The target was a DUF6221 family protein from Actinomycetes.

Target sequence: MDELITFLRERLDEDERVASTAGDGGDCGTWTTTGETVDFDQYEISGFHPSTGAHVARHDPARTLREVEAKKRILDELEGFIAEAEDLPQDERNADKAEGFGILRLMALPYSDHPAYQEEWRP

Starting nanobody (VHH) binder, numbered sequentially along the chain: EVQLVESGGGLVQPGGSLRLSCTASGMTSGRNFLGWYRQAPGNQRELAATIGITGLTLYADSVKGRFTISRDKNTVYLQMNSLKPEDTAVYYCHLRIYLKGGGYVTYWGQGTQVTVSS

Structure prediction before any mutation:
């Protein structure tokens, strides 16, 4: 049970690190696209198929950091929910804890290709 | 200093309703759950209902369908319907604040008596 929460925190921390260090650690985390070109703030690269460039620019580091922040807040709330369920009568605890872990398993799906992912977490 | 101020207890007949409220003052922002535990004579204090900042709720099976917890920032409300003699207890407002480095701090209200008797 704690392994899933630890896994998620490690994955979210890694996503944050990669996004926050993009472009040599500067504030070059907002990307735009025009035609075949993606502008990465400090430099631009051309030759993209326009749909590929649009996908790249849509998923810039600034967006990734906002997503990570939201997911960390959700993870924190769910961890608290599971801890609160420990104060239920013993025969009631497992159902509510399983509900909380069910949501955590959904949050882990984007990382299901990671070597530390455990197939038993798959919803 | 964190303080919890409860109100709304009293004496009601079986099948009646009461609404408890609790306001937490002096707390900092952060992840927390705010709700109620109850303690009947001779029993351990047990969780009745609690609600997180995002609105996630937990209910003991003994109150599901009859009690509704709701929250507006630092104030929590417990609507208790279809009350039974078994619901007779002291109801304590409970705040658990989860710390950034791990662990939590717990605060309790003074308690309010709910008595369900014919």
């Amino acid at each position: 049970m704690d392994e899933l929460i630890t896994f998620l925190r490690e994955r979210l921390d890694e996503d944050e690190r990669v996004a926050s260090t993009a472009g040599d650690g500067g504030d070059c985390g907002t990307w735009t696209t025009t035609g075949e070109t993606v502008d990465f703030d400090q430099y631009e690269i051309s030759g993209f198929h326009p749909s590929t460039g649009a996908h790249v620019a849509r998923h810039d580091p600034a967006r990734t950091l906002r997503e990570v922040e939201a997911k960390k807040r959700i993870l924190d709330e769910l961890e608290g929910f599971i801890a609160e369920a420990e104060d239920l009568p013993q025969d009631e605890r497992n159902a509510d804890k399983a509900e909380g872990f069910g949501i955590l398993r959904l949050m882990a799906l984007p990382y299901s290709d990671h070597p530390a992912y455990q197939e038993e977490w798959r919803p | 200093e964190v303080q919890l101020v409860e109100s709304g207890g009293g004496l009601v007949q079986p099948g009646g309703s009461l609404r408890l409220s609790c306001t937490a003052s002096g707390m900092t922002s952060g992840r927390n759950f705010l709700g109620w535990y109850r303690q009947a004579p001779g029993n351990q204090r047990e969780l009745a209902a609690t609600i997180g900042i995002t609105g996630l709720t937990l209910y003991a099976d003994s109150v599901k369908g009859r009690f509704t917890i709701s929250r507006d920032k630092n104030t929590v409300y417990l609507q208790m319907n279809s009350l039974k003699p078994e619901d007779t207890a002291v109801y304590y407002c409970h705040l658990r604040i989860y710390l950034k480095g791990g662990g939590y701090v717990t605060y309790w209200g003074q308690g309010t008596q709910v008595t369900v008797s014919s």

All structures and outcomes below are computational predictions, plausible but not measured or verified by experiment.

The first candidate made four substitutions in the starting binder, which served as the template: Phe33→Tyr in CDR1, and Leu56→Lys, Leu58→Gly and Tyr59→Met in CDR2. Phe33 had rested on target Gly80, Phe81 and Glu84, Leu56 on Glu77 and Phe81, and Leu58 on Phe81, Glu84, Ala85 and Asp96, while Tyr59 only grazed the target. The candidate ranked lower and could not be placed confidently on the target. Removing both leucines from around target Phe81 may have cost nonpolar packing, although no substitution could be singled out.

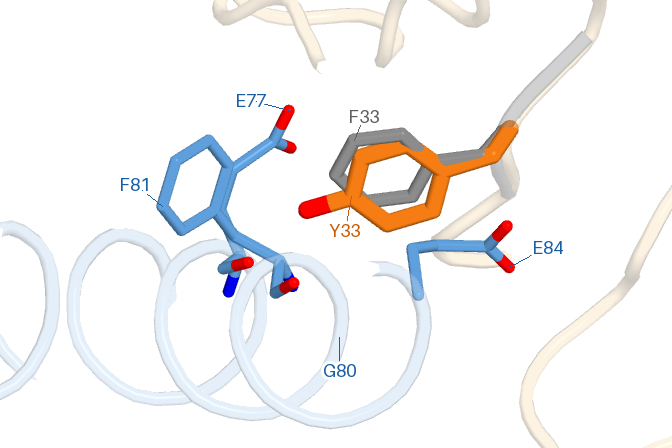
Phe33→Tyr overlaid on the template's pose, with the old side chain in gray, the new in orange, and target Glu77, Gly80, Phe81 and Glu84 in blue. Dashes in these pictures mark polar contacts in a single prediction; the text counts only contacts that most of the models share.

Phe33→Tyr was then tested alone, changing the ring that lay against target Gly80, Phe81 and Glu84. This was a predicted gain and became the template. Tyr33 kept that packing, extended it to Glu77, and hydrogen-bonded to the backbone of Glu77 and Phe81. The hydroxyl probably added a polar anchor without sacrificing the ring's fit against the helix.

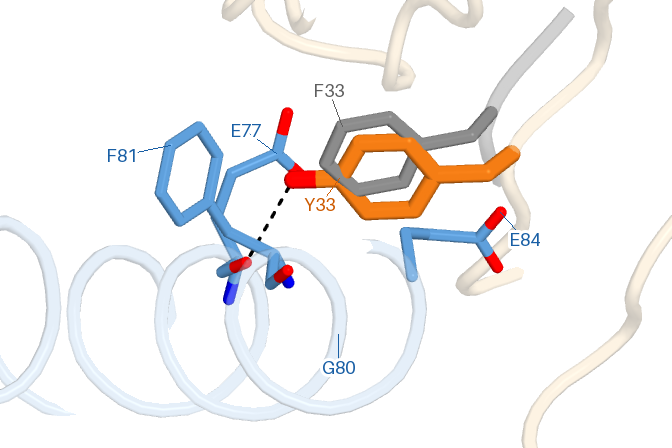
Phe33→Tyr beside target Glu77, Gly80, Phe81 and Glu84.

The next candidate paired Leu34→Met in CDR1 with Ile53→Val in CDR2. Leu34 had no stable contact with the target, and Ile53 bonded to target Glu77 through its own backbone. The pair scored above the template and was carried forward. Val53 kept the backbone hydrogen bond and Met34 stayed off the interface, so the contacts did not explain the gain.

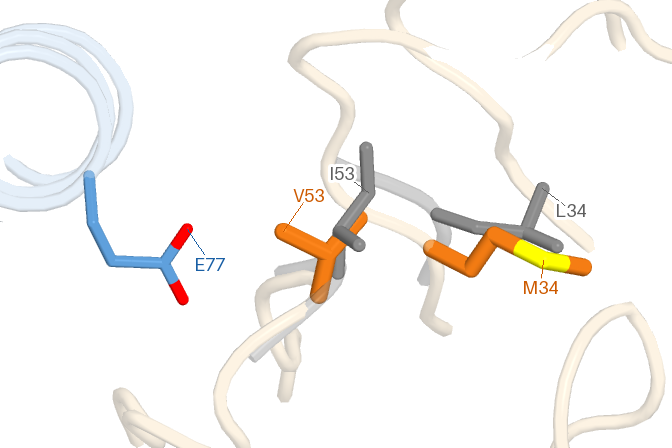
Ile53→Val and Leu34→Met, shown with target Glu77.

Leu56→Phe and Tyr59→Ala were introduced together in CDR2, where Leu56 lay against target Glu77 and Phe81 and Tyr59 brushed Leu88. The candidate ranked about level with the template, which was retained. Phe56 additionally reached target Leu78, and Ala59 remained peripheral. Elsewhere, binder Tyr98 gained packing on Glu84 while Leu58 lost contact with Leu88, so small gains and losses may have cancelled.

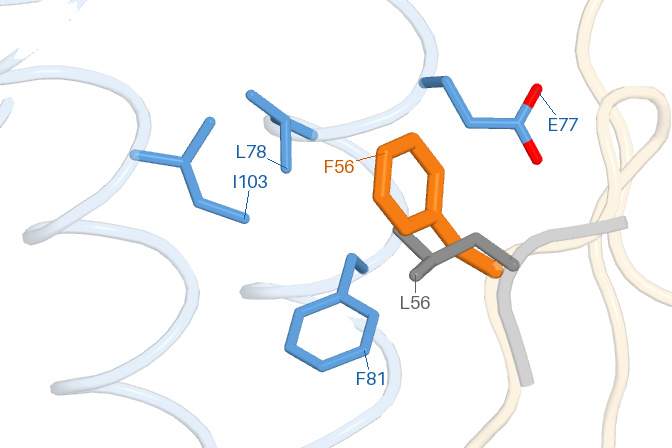
Leu56→Phe among target Glu77, Leu78, Phe81 and Ile103.

Tyr33→Phe, Val53→Met, Leu58→Met and Arg96→Ser together altered all three CDRs. Tyr33 and Val53 had supplied the hydrogen bonds described above, Leu58 had covered target Phe81, Glu84, Ala85, Leu88 and Asp96, and Arg96 in CDR3 had formed salt bridges with target Glu84 and Asp87. The predicted loss was large, and the model found no reliable binding arrangement. Giving up both the tyrosine hydroxyl and the arginine's charge was a plausible cause, but the four effects could not be separated.

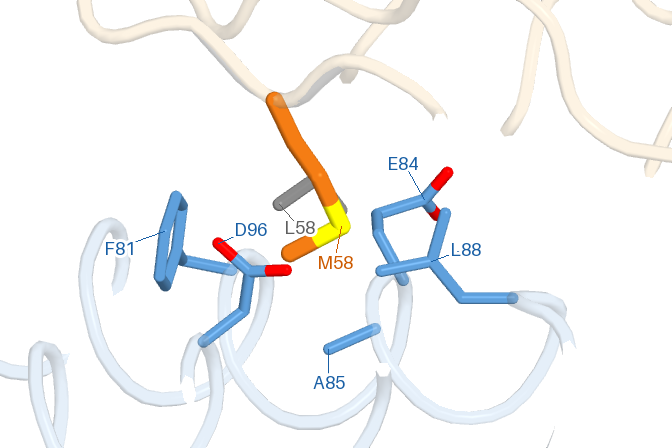
Leu58→Met superposed on the template's pose, with target Phe81, Glu84, Ala85, Leu88 and Asp96.

Leu58→Tyr alone replaced the side chain nestled among target Phe81, Glu84, Ala85, Leu88 and Asp96. It scored far below the template, with no dependable placement on the target. A rigid, bulky ring probably did not fit the space that the leucine had filled.

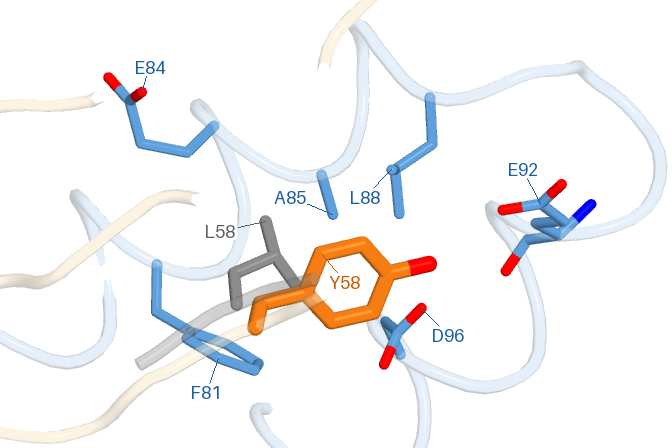
Leu58→Tyr laid onto the template's pose, near target Phe81, Glu84, Ala85, Leu88, Glu92 and Asp96.

Another candidate combined Leu56→Arg with Tyr98→Asn. Leu56 had touched target Glu77 and Phe81, while Tyr98 in CDR3 had lain over Gly80 and Ala83 and hydrogen-bonded to Glu84. The combination ranked much lower, and its position on the target was uncertain. Arginine might have been expected to suit an acidic surface, but it put a charge beside Phe81, and asparagine lacked the ring that had covered the small helix residues. Either could have been responsible.

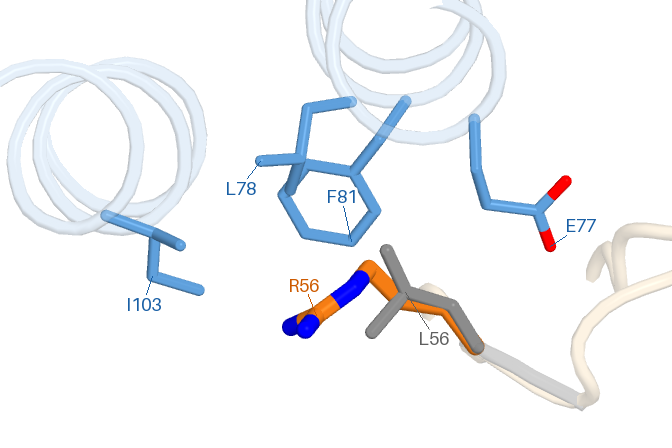
Leu56→Arg overlaid on the template's pose, with target Glu77, Leu78, Phe81 and Ile103.

Tyr33→Gly, Gly52→Arg, Leu56→Met and Leu58→Val came next. Tyr33, Leu56 and Leu58 all bore on target Phe81, and Gly52 in CDR2 made only glancing contact with Glu77. A large predicted loss followed, again without a trustworthy model of the complex. The candidate removed a central ring, shortened residue 58 and put a long side chain where there had been none, any of which could have disrupted the fit.

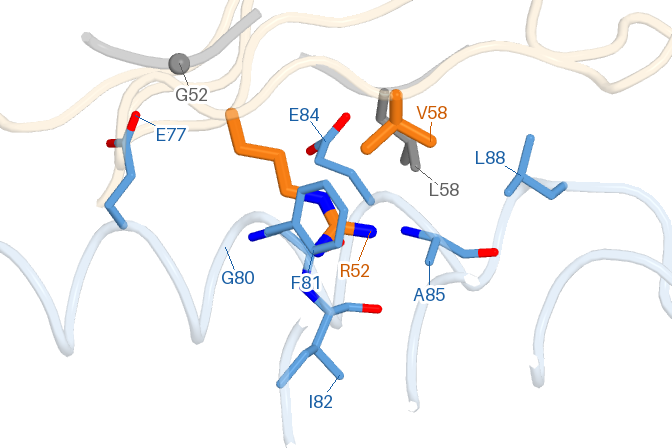
Gly52→Arg and Leu58→Val superposed on the template's pose, with target residues including Glu77, Phe81, Glu84 and Leu88.

Arg96→Trp changed only the CDR3 residue that packed against target Glu84 and paired with the charges of Glu84 and Asp87. The candidate fell far below the template and yielded no convincing complex. Tryptophan cannot form salt bridges, so the result suggested that these carboxylates needed a positive partner, although the ring's bulk may also have interfered.

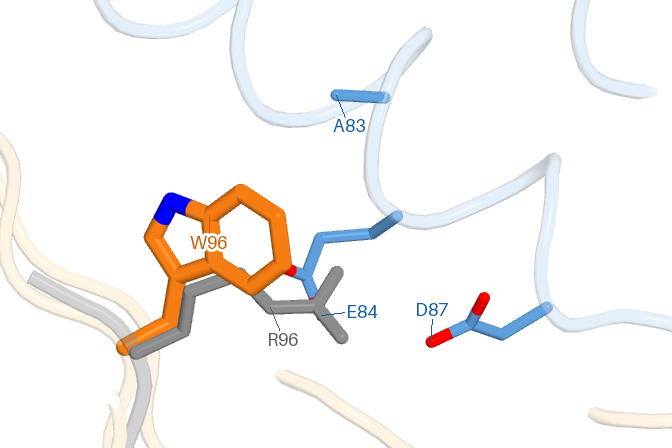
Arg96→Trp laid onto the template's pose, beside target Ala83, Glu84 and Asp87.

Thr54→Leu in CDR2 was combined with Lys100→Ser in CDR3. Thr54 had packed against target Glu77 and hydrogen-bonded to it through both side chain and backbone, whereas Lys100 had no lasting target contact. This candidate ranked higher and became the template. Leu54 gave up the side-chain bond but kept the backbone one, and packed against Arg73 as well as Glu77. The backbones of binder Gly55 and Leu56 now also bonded to Glu77, although Tyr33 no longer packed on it. Better seating of the loop around this glutamate was a likely explanation, but a contribution from Ser100, still off the interface, could not be excluded.

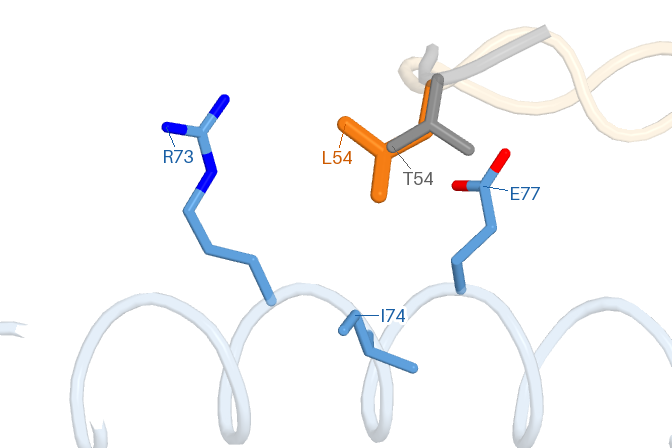
Thr54→Leu beside target Arg73, Ile74 and Glu77.

The following candidate carried Thr28→Asp and Gly30→Ser in CDR1, Leu58→Met in CDR2 and Thr106→Asp in CDR3. Of the original residues, only Leu58 consistently touched the target, at Phe81, Glu84, Ala85, Leu88 and Asp96. The set produced a predicted gain, and all four substitutions were kept. Met58 met the same partners and the other three stayed clear of the target, while binder Arg96 lost its packing on Glu84 but kept its salt bridges. The contacts left the gain unexplained, though flexible methionine appeared to be accommodated where tyrosine had not been.

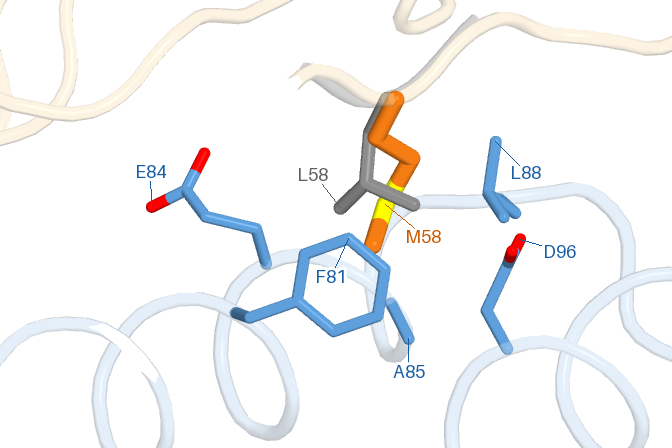
Leu58→Met among target Phe81, Glu84, Ala85, Leu88 and Asp96.

Leu54→Asn altered the residue that lay against target Arg73 and Glu77 and bonded to Glu77 through its backbone. The candidate scored below the template. Asn54 added a side-chain hydrogen bond to Glu77, and binder Leu47 gained a backbone bond with Asp87, but the Arg73 packing and the bond from binder Val53 to Glu77 disappeared. As with the earlier threonine, a polar side chain here seemed to be worth less than leucine's nonpolar contact.

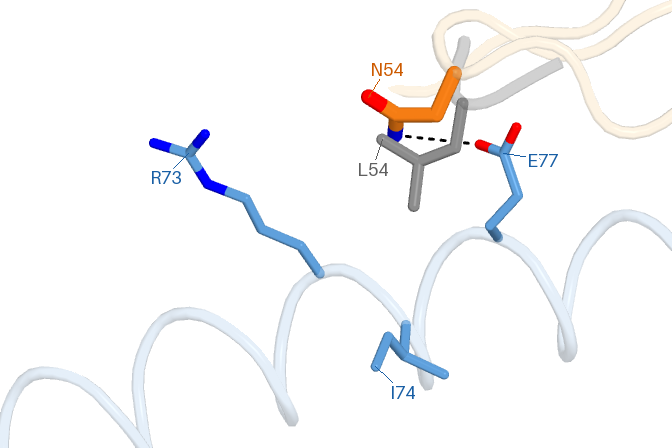
Leu54→Asn with target Arg73, Ile74 and Glu77.

Gly52→Ser added a small side chain at a position that had scarcely touched target Glu77. It ranked far lower than the template. Ser52 hydrogen-bonded to Glu77, and the Leu47 backbone bond with Asp87 appeared again. However, binder Val53 and Leu54 lost their backbone bonds to Glu77, and Tyr33 lost its packing on Phe81. Glycine probably provided the room or backbone geometry that let the loop close around the glutamate, which would also fit the loss seen with the candidate containing Arg52.

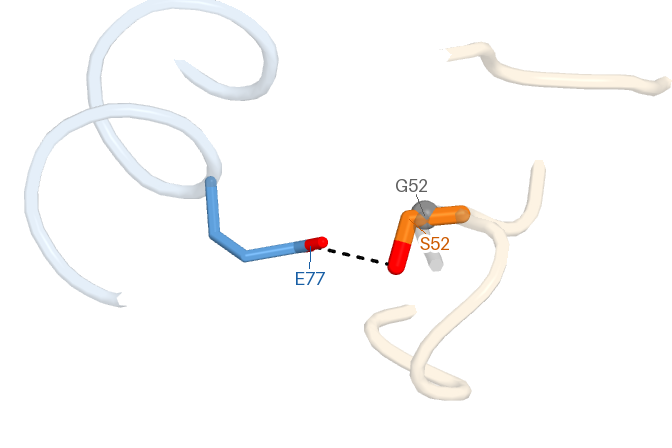
Gly52→Ser next to target Glu77.

Leu56→Phe was revisited on its own, at a point when Leu56 packed against target Glu77 and Phe81 and bonded to Glu77 through its backbone. The ranking was essentially unchanged, and leucine was retained. Phe56 preserved these contacts and reached Leu78, while binder Leu54 picked up Ile74. The site apparently tolerated a larger nonpolar residue without rewarding the extra contact.

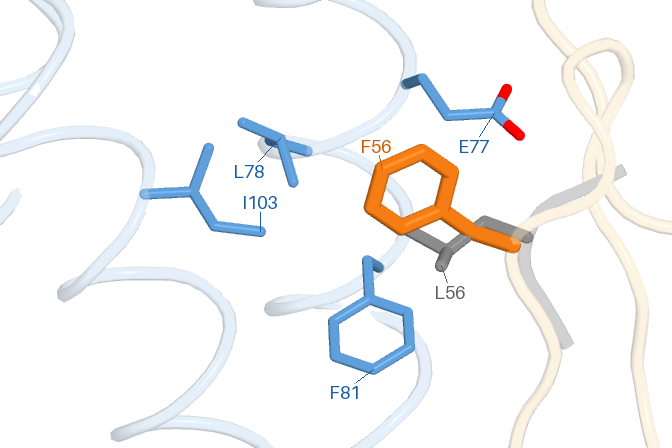
Leu56→Phe beside target Glu77, Leu78, Phe81 and Ile103.

Val53→Leu was then paired with Leu56→Phe. Both original residues made backbone hydrogen bonds to target Glu77, and Leu56 also packed against Glu77 and Phe81. The outcome was a predicted loss, so the template stood. Both bonds persisted, and Phe56 again touched Leu78. Because Phe56 alone had been neutral, Leu53 was the likelier cause, perhaps through an effect on loop shape that the contacts did not reveal.

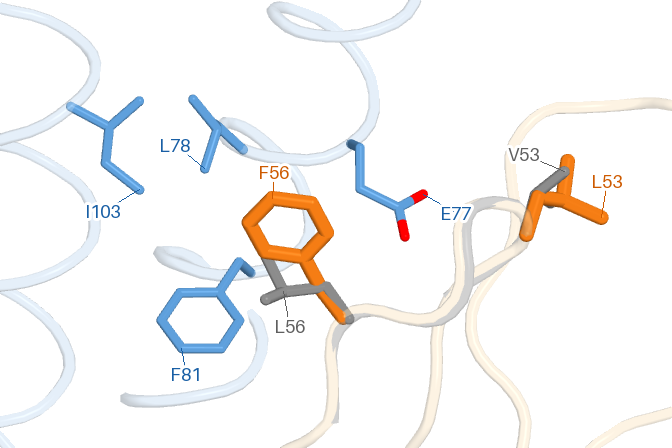
Leu56→Phe and Val53→Leu, with target Glu77, Leu78, Phe81 and Ile103.

The best design carried Thr28→Asp, Gly30→Ser, Phe33→Tyr, Leu34→Met, Ile53→Val, Thr54→Leu, Leu58→Met, Lys100→Ser and Thr106→Asp. It ranked far above the starting binder, and its interface was predicted with confidence.

Final sequence: EVQLVESGGGLVQPGGSLRLSCTASGMDSSRNYMGWYRQAPGNQRELAATIGVLGLTMYADSVKGRFTISRDKNTVYLQMNSLKPEDTAVYYCHLRIYLSGGGYVDYWGQGTQVTVSS

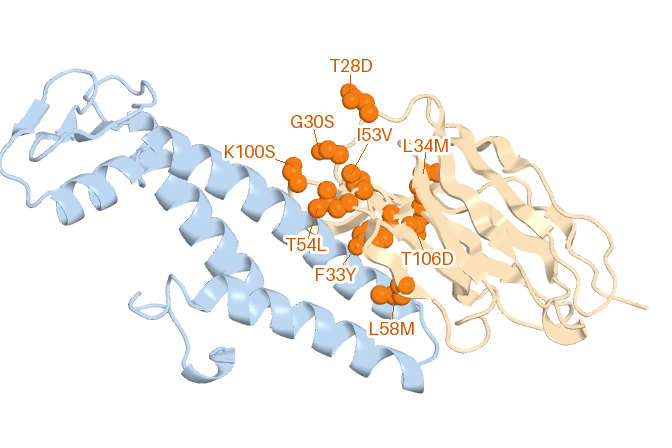
The final complex, with the target in pale blue, the binder in pale orange, and side chains that differ from the start as orange spheres.

Overall, the predictions favored a binder that covered the nonpolar parts of an acidic, largely helical surface and gave its carboxylates well-placed partners. Around target Phe81, this meant tyrosine at binder position 33, leucine or phenylalanine at 56, and methionine or leucine at 58. Target Glu77 was best held by the backbone of binder residues 53 to 56, with glycine at 52, valine at 53 and a leucine at 54 that reached Arg73. Target Glu84 and Asp87 called for arginine at binder position 96.

The modelled interface also retained contacts that were never tested in isolation. Binder Arg31 formed salt bridges with target Asp76 and Glu79, Tyr98 covered Gly80 and Ala83, Thr50 and Tyr98 bonded to Glu84, and framework Tyr37 and Leu47 met Asp87.

The predictions argued against a side chain at binder position 52, tyrosine at 58, tryptophan in place of Arg96 and, less certainly, leucine at 53 or a positive charge at 56. They also disfavored adding polar side chains at 52 or 54 to reach Glu77, since those new hydrogen bonds came at the expense of the loop's backbone bonds and nearby packing.